Side-chain replacements in a minibinder against a mycobacterial endonuclease domain

How can a small helical protein grip a surface made of short strands and long loops, where exposed hydrophobic side chains sit among amides, hydroxyls and positive charges? It has to cover the greasy parts while giving hydrogen-bond partners to the polar groups it takes out of water. The target here is a PD(D/E)XK endonuclease domain-containing protein from Mycobacterium, and the binder has 65 residues. All structures and binding outcomes below are computed, and none is measured.

Target sequence: MTHPNKQGFWEWAYGDLLSNTTRGVLAEYIVATALGIHDTKRVEWDRYDLVIGDIGVEVKSAAYVQTWKQTQLSKIVFGIRPATGWDARTDTFAESAGRSADVYVFCLLETTDPGAINPLDVAQWTFYVLPTNKLPEQNTIRLAPLIAKLGPRKCAYDELKSAIHGAAAENRGAEKRRPPSHRRP

Starting binder sequence: NPMTDREIIEEILEDLDSGELDEQEADDFMDQLGSDYDDVIQALADYMDGVMTKEDFREFLEEAL

Here is the predicted structure of the unmutated complex.
Amino acid sequence: MTHPNKQGFWEWAYGDLLSNTTRGVLAEYIVATALGIHDTKRVEWDRYDLVIGDIGVEVKSAAYVQTWKQTQLSKIVFGIRPATGWDARTDTFAESAGRSADVYVFCLLETTDPGAINPLDVAQWTFYVLPTNKLPEQNTIRLAPLIAKLGPRKCAYDELKSAIHGAAAENRGAEKRRPPSHRRP
Amino acid sequence: NPMTDREIIEEILEDLDSGELDEQEADDFMDQLGSDYDDVIQALADYMDGVMTKEDFREFLEEAL
């Protein structure tokens, strides 16, 4: 008789790494691993995906190849909608939509050959790292405008940590020109 | 009260049954979907871009409910 166990549940629930839902969680794990924080529990309900020190990081993922039937490769779109939710840094719930993360990391699974695609191979991903204050007031963005208009740092997996720290510093440099906003009522 | 994401998907399905979505309708739906539904956003974009047929998109949405 087989009883439920953690490994079996993970394989059953998340075994298809190409699904958009699973790929989104995998991208968070990849970024967490690059930051050395992958052994902490993933927190649902937060306004941002990851925290390293006092830096909040939002992770977005996209791929050219999908689990659905495609007449051609997808054109990349990222959801960038501001969110409500728990802000772990201030221990408060934000009921109005906003962007509390310091940095966005856009993770693109570049591989287009279905026979070669492996989301666990970090060499198949490109990362675009952007200070949050560079994001426009809109809910989605295509890849070309992201690159051409917002100027993110394009990097490989091994460069993620430095890119995230650099973007966080850039975001906070812009914040110094305004009254401090770290405390919320 | 804002529509739930499930209600948004159901409305997309109703609009598909009456015809094709236009760009404004698609943008409005994308603006309403929450961050947990990035797959629906990509699928809707694929449908609008001709990457996914109307029939395959309908099936995708029905499975998402």

At the start, the binder's third helix crosses target Trp68 and Val77, the following loop runs alongside target residues 70 to 74, and the second helix meets target Arg81, Asn139 and Thr140. Each mutant is compared with the reference, the best design so far, which is initially this one. Replacements are always in the binder.

Gln42Arg/Phe60Asn gives a large predicted loss. In the reference, binder Gln42 lies against target Trp68 and Val77 and hydrogen-bonds to the backbone of target Lys75 and Val77, while binder Phe60, in the fourth helix, also leans on the tryptophan. The mutant cannot be placed reliably, so its contacts are unknown, but both replacements disturb the cover over that ring.

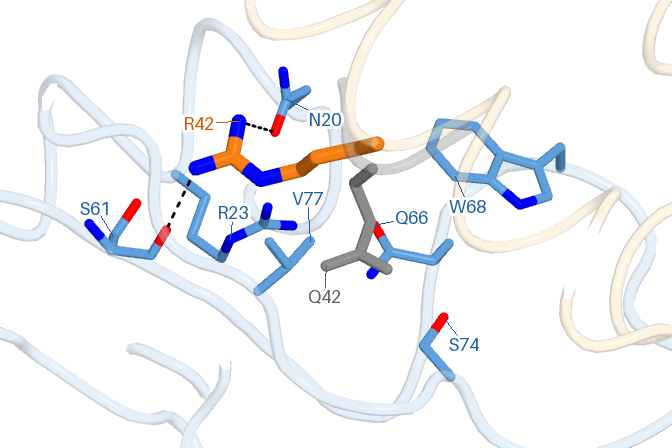
Gln42Arg, with the old side chain in gray, the new one in orange and target residues, including Arg23, Trp68 and Val77, in blue. The close-ups each come from a single predicted structure, whose polar contacts are dashed; the discussion ignores those that don't recur across predictions.

With Gln42Glu/Lys54Arg, computed binding is about unchanged. Binder Glu42 trades the glutamine's contacts for hydrogen bonds to target Asn20 and Gln66 and a salt bridge to target Arg23, and binder Asp39 adds bonds to target Asn20 and Thr21. Position 54 has no lasting contact either way. The new polar network seems only to offset what is lost, and the reference stays.

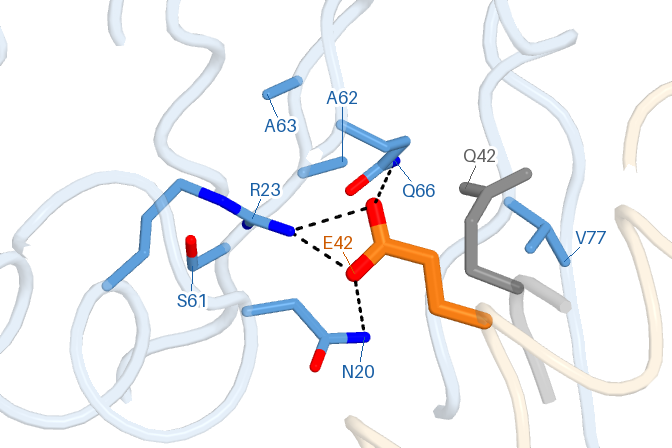
Gln42Glu beside target Asn20, Arg23, Gln66 and Val77.

Met52Lys/Asp56Gln is predicted to bind much worse. Binder Met52, in the loop, normally rests on target Trp68, whereas binder Asp56 only grazes target Lys69. No trustworthy complex emerges, and putting a charge in place of the hydrophobic methionine is the likelier cause.

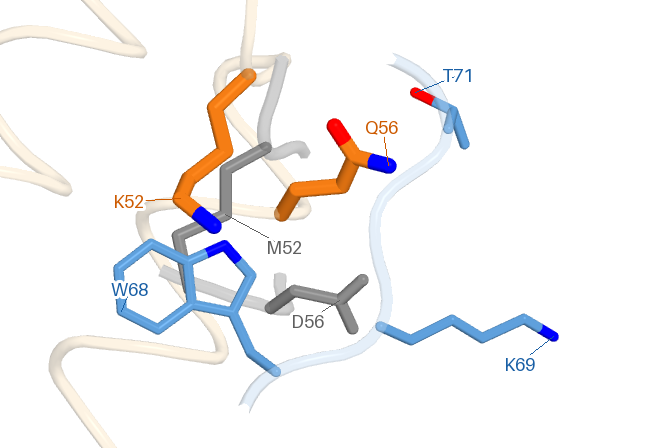
Met52Lys and Asp56Gln with target Trp68, Lys69 and Thr71.

Gln42Arg/Phe60Glu is far inferior by the score. Its position on the target is uncertain, but the same two neighbors of target Trp68 are replaced, now both by charged residues that are costly to bury.

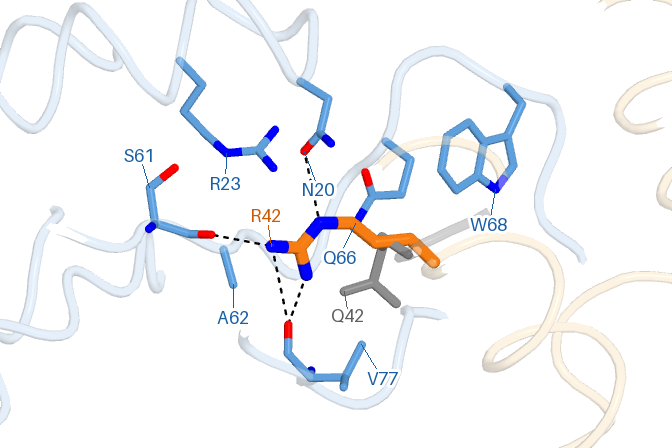
Gln42Arg near target Arg23, Gln66, Trp68 and Val77.

For Gln42Arg/Asp49Asn, predicted affinity is much lower, and the binding mode is unresolved. Binder Asp49, in the third helix, lies against target Lys75 and forms a salt bridge with target Arg142, which neutral asparagine cannot do. Arginine at 42 may be repelled by target Arg23, although it never appears as a lone replacement.

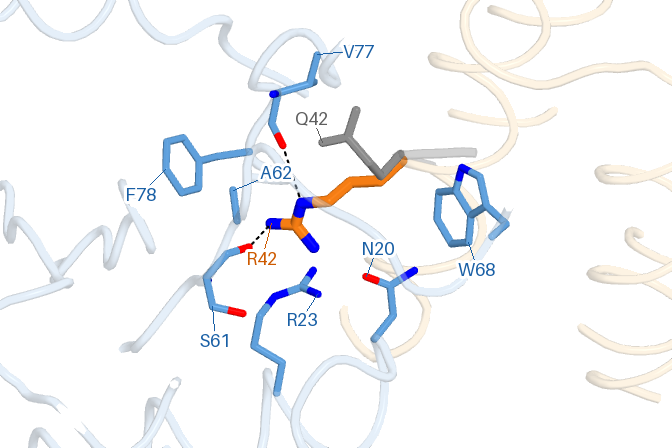
Gln42Arg amid target Asn20, Arg23, Trp68 and Val77.

Computed binding goes down with Asp38Asn/Asp39Pro. Binder position 38 gives up its salt bridge to target Lys60, and binder Asp36 takes it over at the price of approaching target Glu58, a like charge. Proline keeps position 39's contact with target Asn20, but hydrogen bonds from binder Leu33 to target Arg81 and from binder Gln42 to target Val77 disappear, suggesting a shift in how the helix sits.

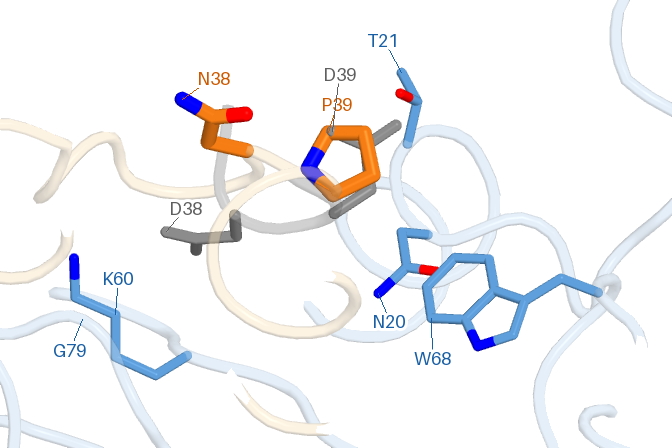
Asp38Asn and Asp39Pro with target Asn20, Thr21 and Lys60.

Gly50Asn/Phe60Val brings a steep predicted loss, with no dependable placement. The backbone of binder Gly50 hydrogen-bonds to target Thr71, and glycine's flexibility may help the loop make that bond. Valine is also shorter than phenylalanine and may fall short of target Trp68.

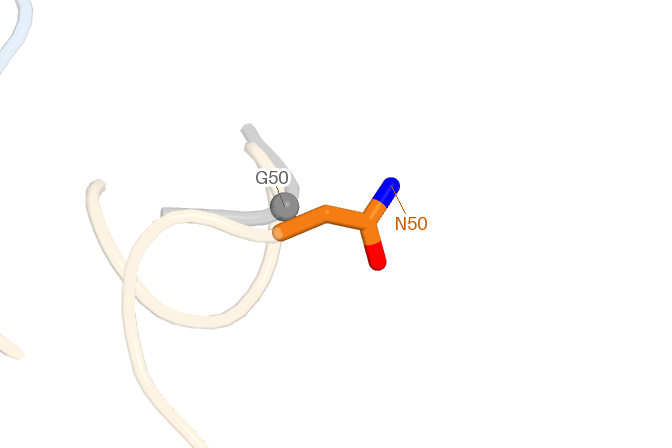
Gly50Asn, with no target residue near enough to be drawn.

Ser35Glu/Met52Asp ranks far below the reference in predicted binding. Binder Ser35 only brushes target Lys60, so there is little to lose there. The geometry is unresolved, but a short carboxylate is probably a poor substitute for methionine against target Trp68.

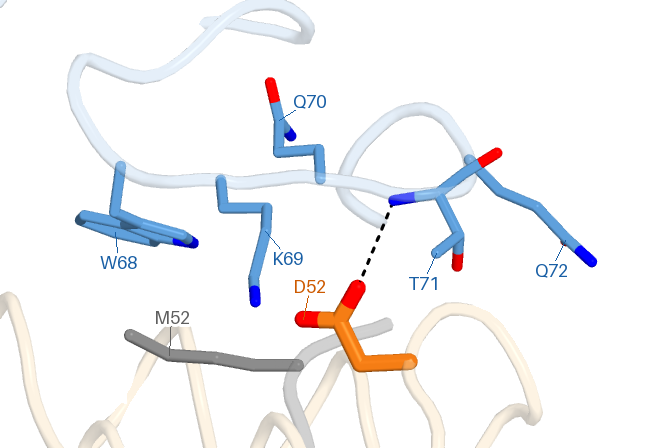
Met52Asp beside target Trp68, Lys69 and Thr71.

With Gln32Met/Asp56Glu, computed binding falls sharply and no clear arrangement is found. Binder Gln32 bonds to target Arg81 through its backbone, which methionine retains, and binder Asp56 is peripheral. The contacts do not explain this result.

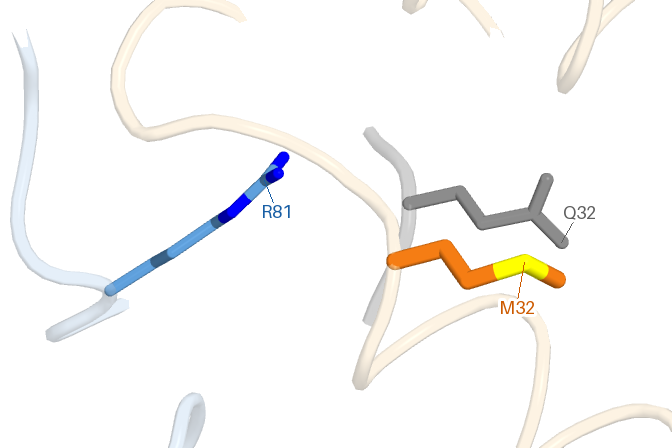
Gln32Met next to target Arg81.

Asp31Glu/Gln42Asp is predicted to bind far worse, leaving the complex undefined. Binder Asp31, in the second helix, hydrogen-bonds to target Asn139, and a longer side chain may upset that fit. Since glutamate was tolerated at 42, charge alone is an unlikely explanation there; aspartate may be too short to reach the same partners.

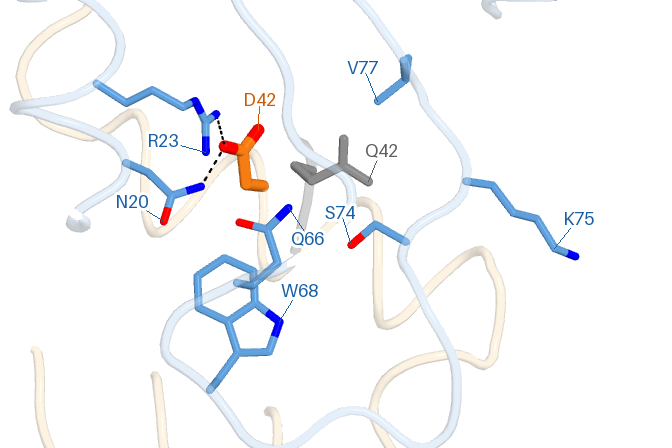
Gln42Asp among target Asn20, Arg23, Trp68 and Val77.

Predicted affinity is lower for Asp38Met/Gln42Met. Both methionines touch target Asn20, and the one at 42 still meets target Trp68. However, the salt bridge to target Lys60 and the bonds to the target backbone are gone, and binder Ile41 leaves target Val77. Hydrophobic contact apparently does not repay these losses.

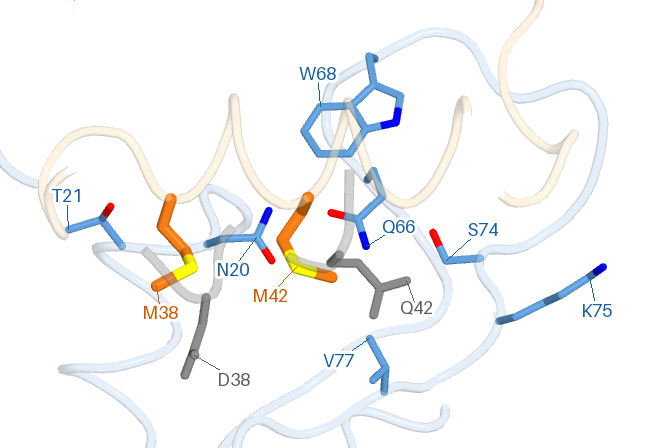
Asp38Met and Gln42Met with target Asn20, Trp68, Lys75 and Val77.

Asp49Lys/Phe60Tyr produces a large predicted loss and no credible docking. Lysine would put a positive charge beside target Lys75 and Arg142, where a salt bridge used to be. Tyrosine's added hydroxyl near target Trp68 looks milder, but its effect cannot be separated.

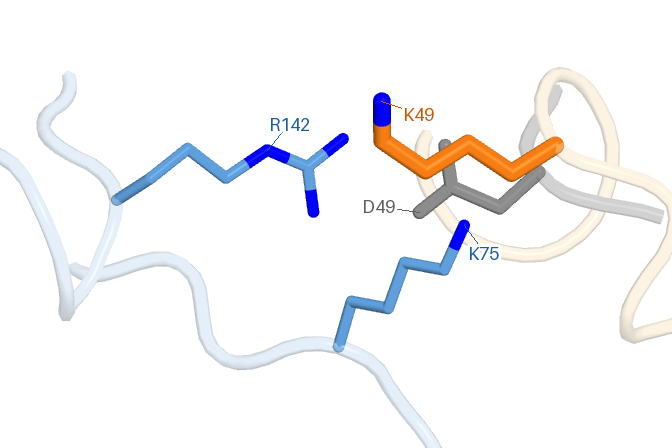
Asp49Lys, overlaid on the reference's pose, with target Lys75 and Arg142.

By the score, Ile41Ala/Met52Tyr is much inferior, and its contacts cannot be assigned. Alanine removes most of the third-helix side chain that covers target Val77. Tyrosine offers a ring to target Trp68, but may be too rigid for the space methionine fills.

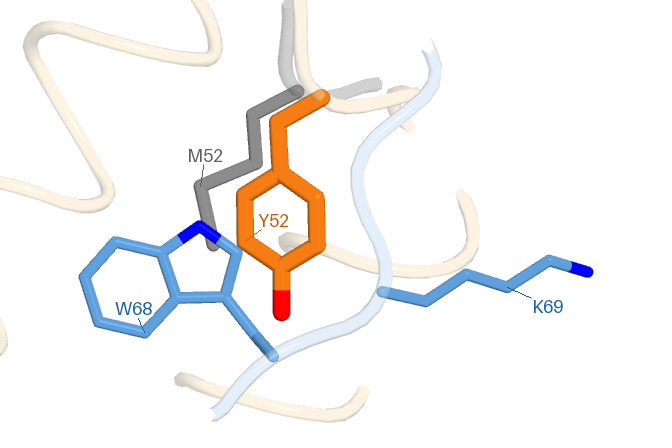
Met52Tyr by target Trp68 and Lys69.

Asp31Ser/Thr53Lys gives a predicted gain. Binder Ser31 still touches target Asn139, though without the aspartate's hydrogen bonds. In the loop, binder Lys53 reaches target Thr71, where threonine had no lasting partner, and binder Asp56 settles against target Lys69. A closer loop fit may be responsible, but either replacement could contribute. Both are carried forward in the new reference.

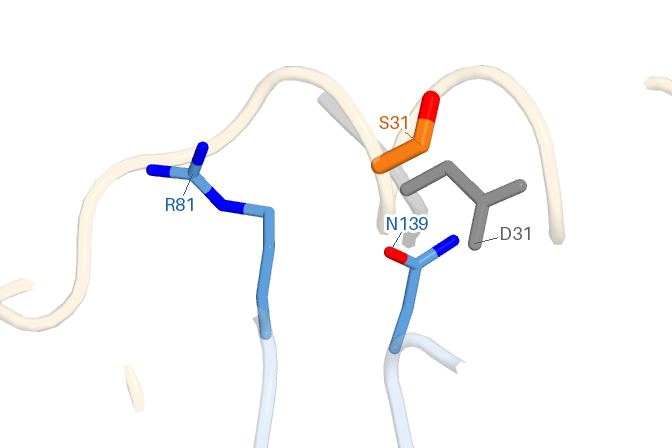
Asp31Ser with target Arg81 and Asn139.

Computed binding goes up with Met30Leu/Ile41Leu. Binder position 30 goes from grazing target Thr140 to having no stable contact. Binder Leu41 meets target Val77, Phe78 and Thr140, where isoleucine met only the valine; leucine branches farther from the backbone, which may extend its reach. Binder Glu23 gains a hydrogen bond to target Thr140 and a salt bridge to target Arg142. These additions seem to outweigh losing binder Asp38's bridge to target Lys60 and binder Asp56's contact with target Lys69. This mutant becomes the reference.

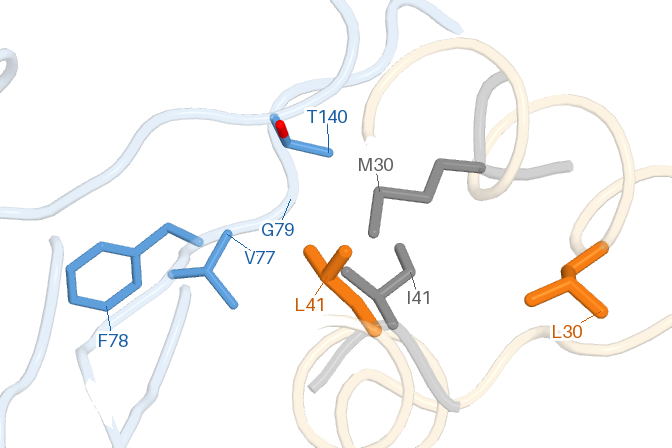
Ile41Leu and Met30Leu with target Val77, Phe78 and Thr140.

Gln42Trp/Met52Lys is predicted to bind much worse and has no reliable placement. In this reference, binder Gln42 fits against target Gln66 and Trp68 and bonds to the backbone of target Lys75. A bulky indole may crowd that space, while lysine again displaces the methionine from target Trp68.

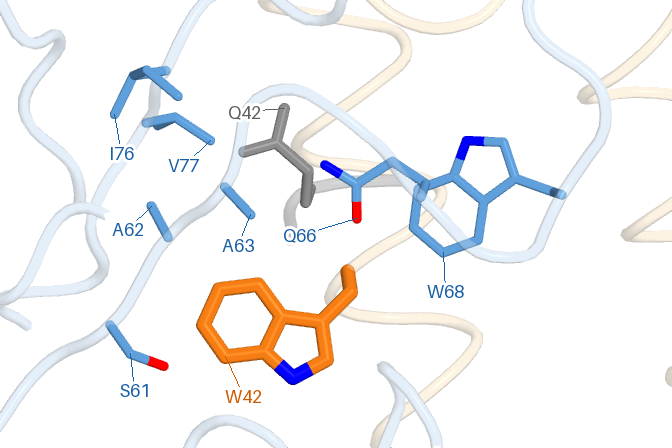
Gln42Trp, overlaid on the reference's pose, with target Gln66, Trp68 and Val77.

For Leu41Ile/Asp49Ser, predicted affinity is far lower. Binder Ile41 retreats to target Val77 alone, and binder Ser49 loses the bridge to target Arg142 and scarcely reaches target Lys75. Binder Glu23 and Gln24 also lose hydrogen bonds to target Thr140 and Asn139, respectively. This supports a role for leucine, though the lost charge may matter as much.

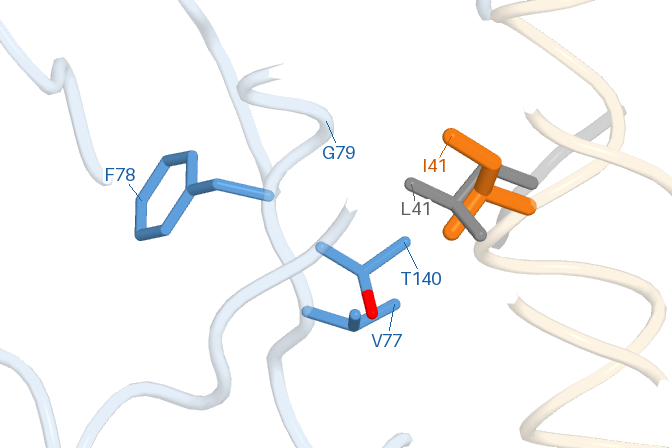
Leu41Ile with target Val77, Phe78 and Thr140.

The best design overall carries Met30Leu/Asp31Ser/Ile41Leu/Thr53Lys. It is predicted to bind far better than the start, with a confidently modelled interface.

Final binder sequence: NPMTDREIIEEILEDLDSGELDEQEADDFLSQLGSDYDDVLQALADYMDGVMKKEDFREFLEEAL

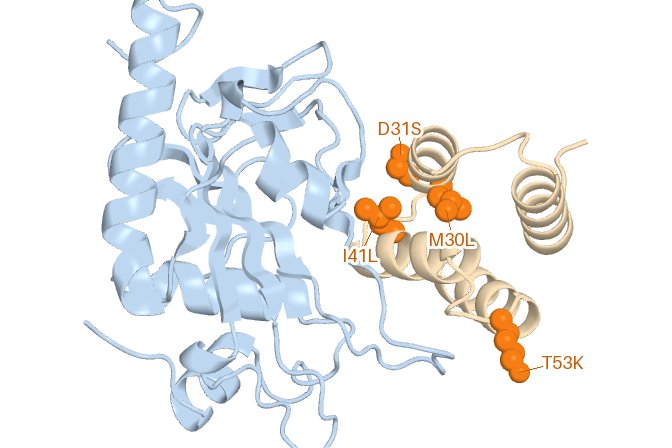
The final complex, with the target in pale blue, the binder in pale orange and side chains that differ from the start as orange spheres.

Because replacements came in pairs, preferences at single positions remain inferences. The predictions favor surrounding target Trp68 with binder Ala43, Met52 and Phe60, with binder Asp46 hydrogen-bonding to it and to target Ser74. They favor leucine at binder position 41, spanning target Val77, Phe78 and Thr140, and a medium-length polar side chain at 42, either glutamine or, in the starting background, glutamate. Acidic binder residues at 23, 49 and 27 pair with target Arg142 and Arg81, while binder Gln24 bonds to target Asn139 and Thr140, and the backbone of binder Gly50 and Val51 holds target Thr71.

The predictions argue against arginine, tryptophan, aspartate or methionine at binder position 42, shrinking 41, removing the negative charge at 49, and exchanging Met52 or Phe60, even for tyrosine. In the models, this target is best matched by closely fitted hydrophobic side chains bordered by backbone hydrogen bonds and well-placed acids.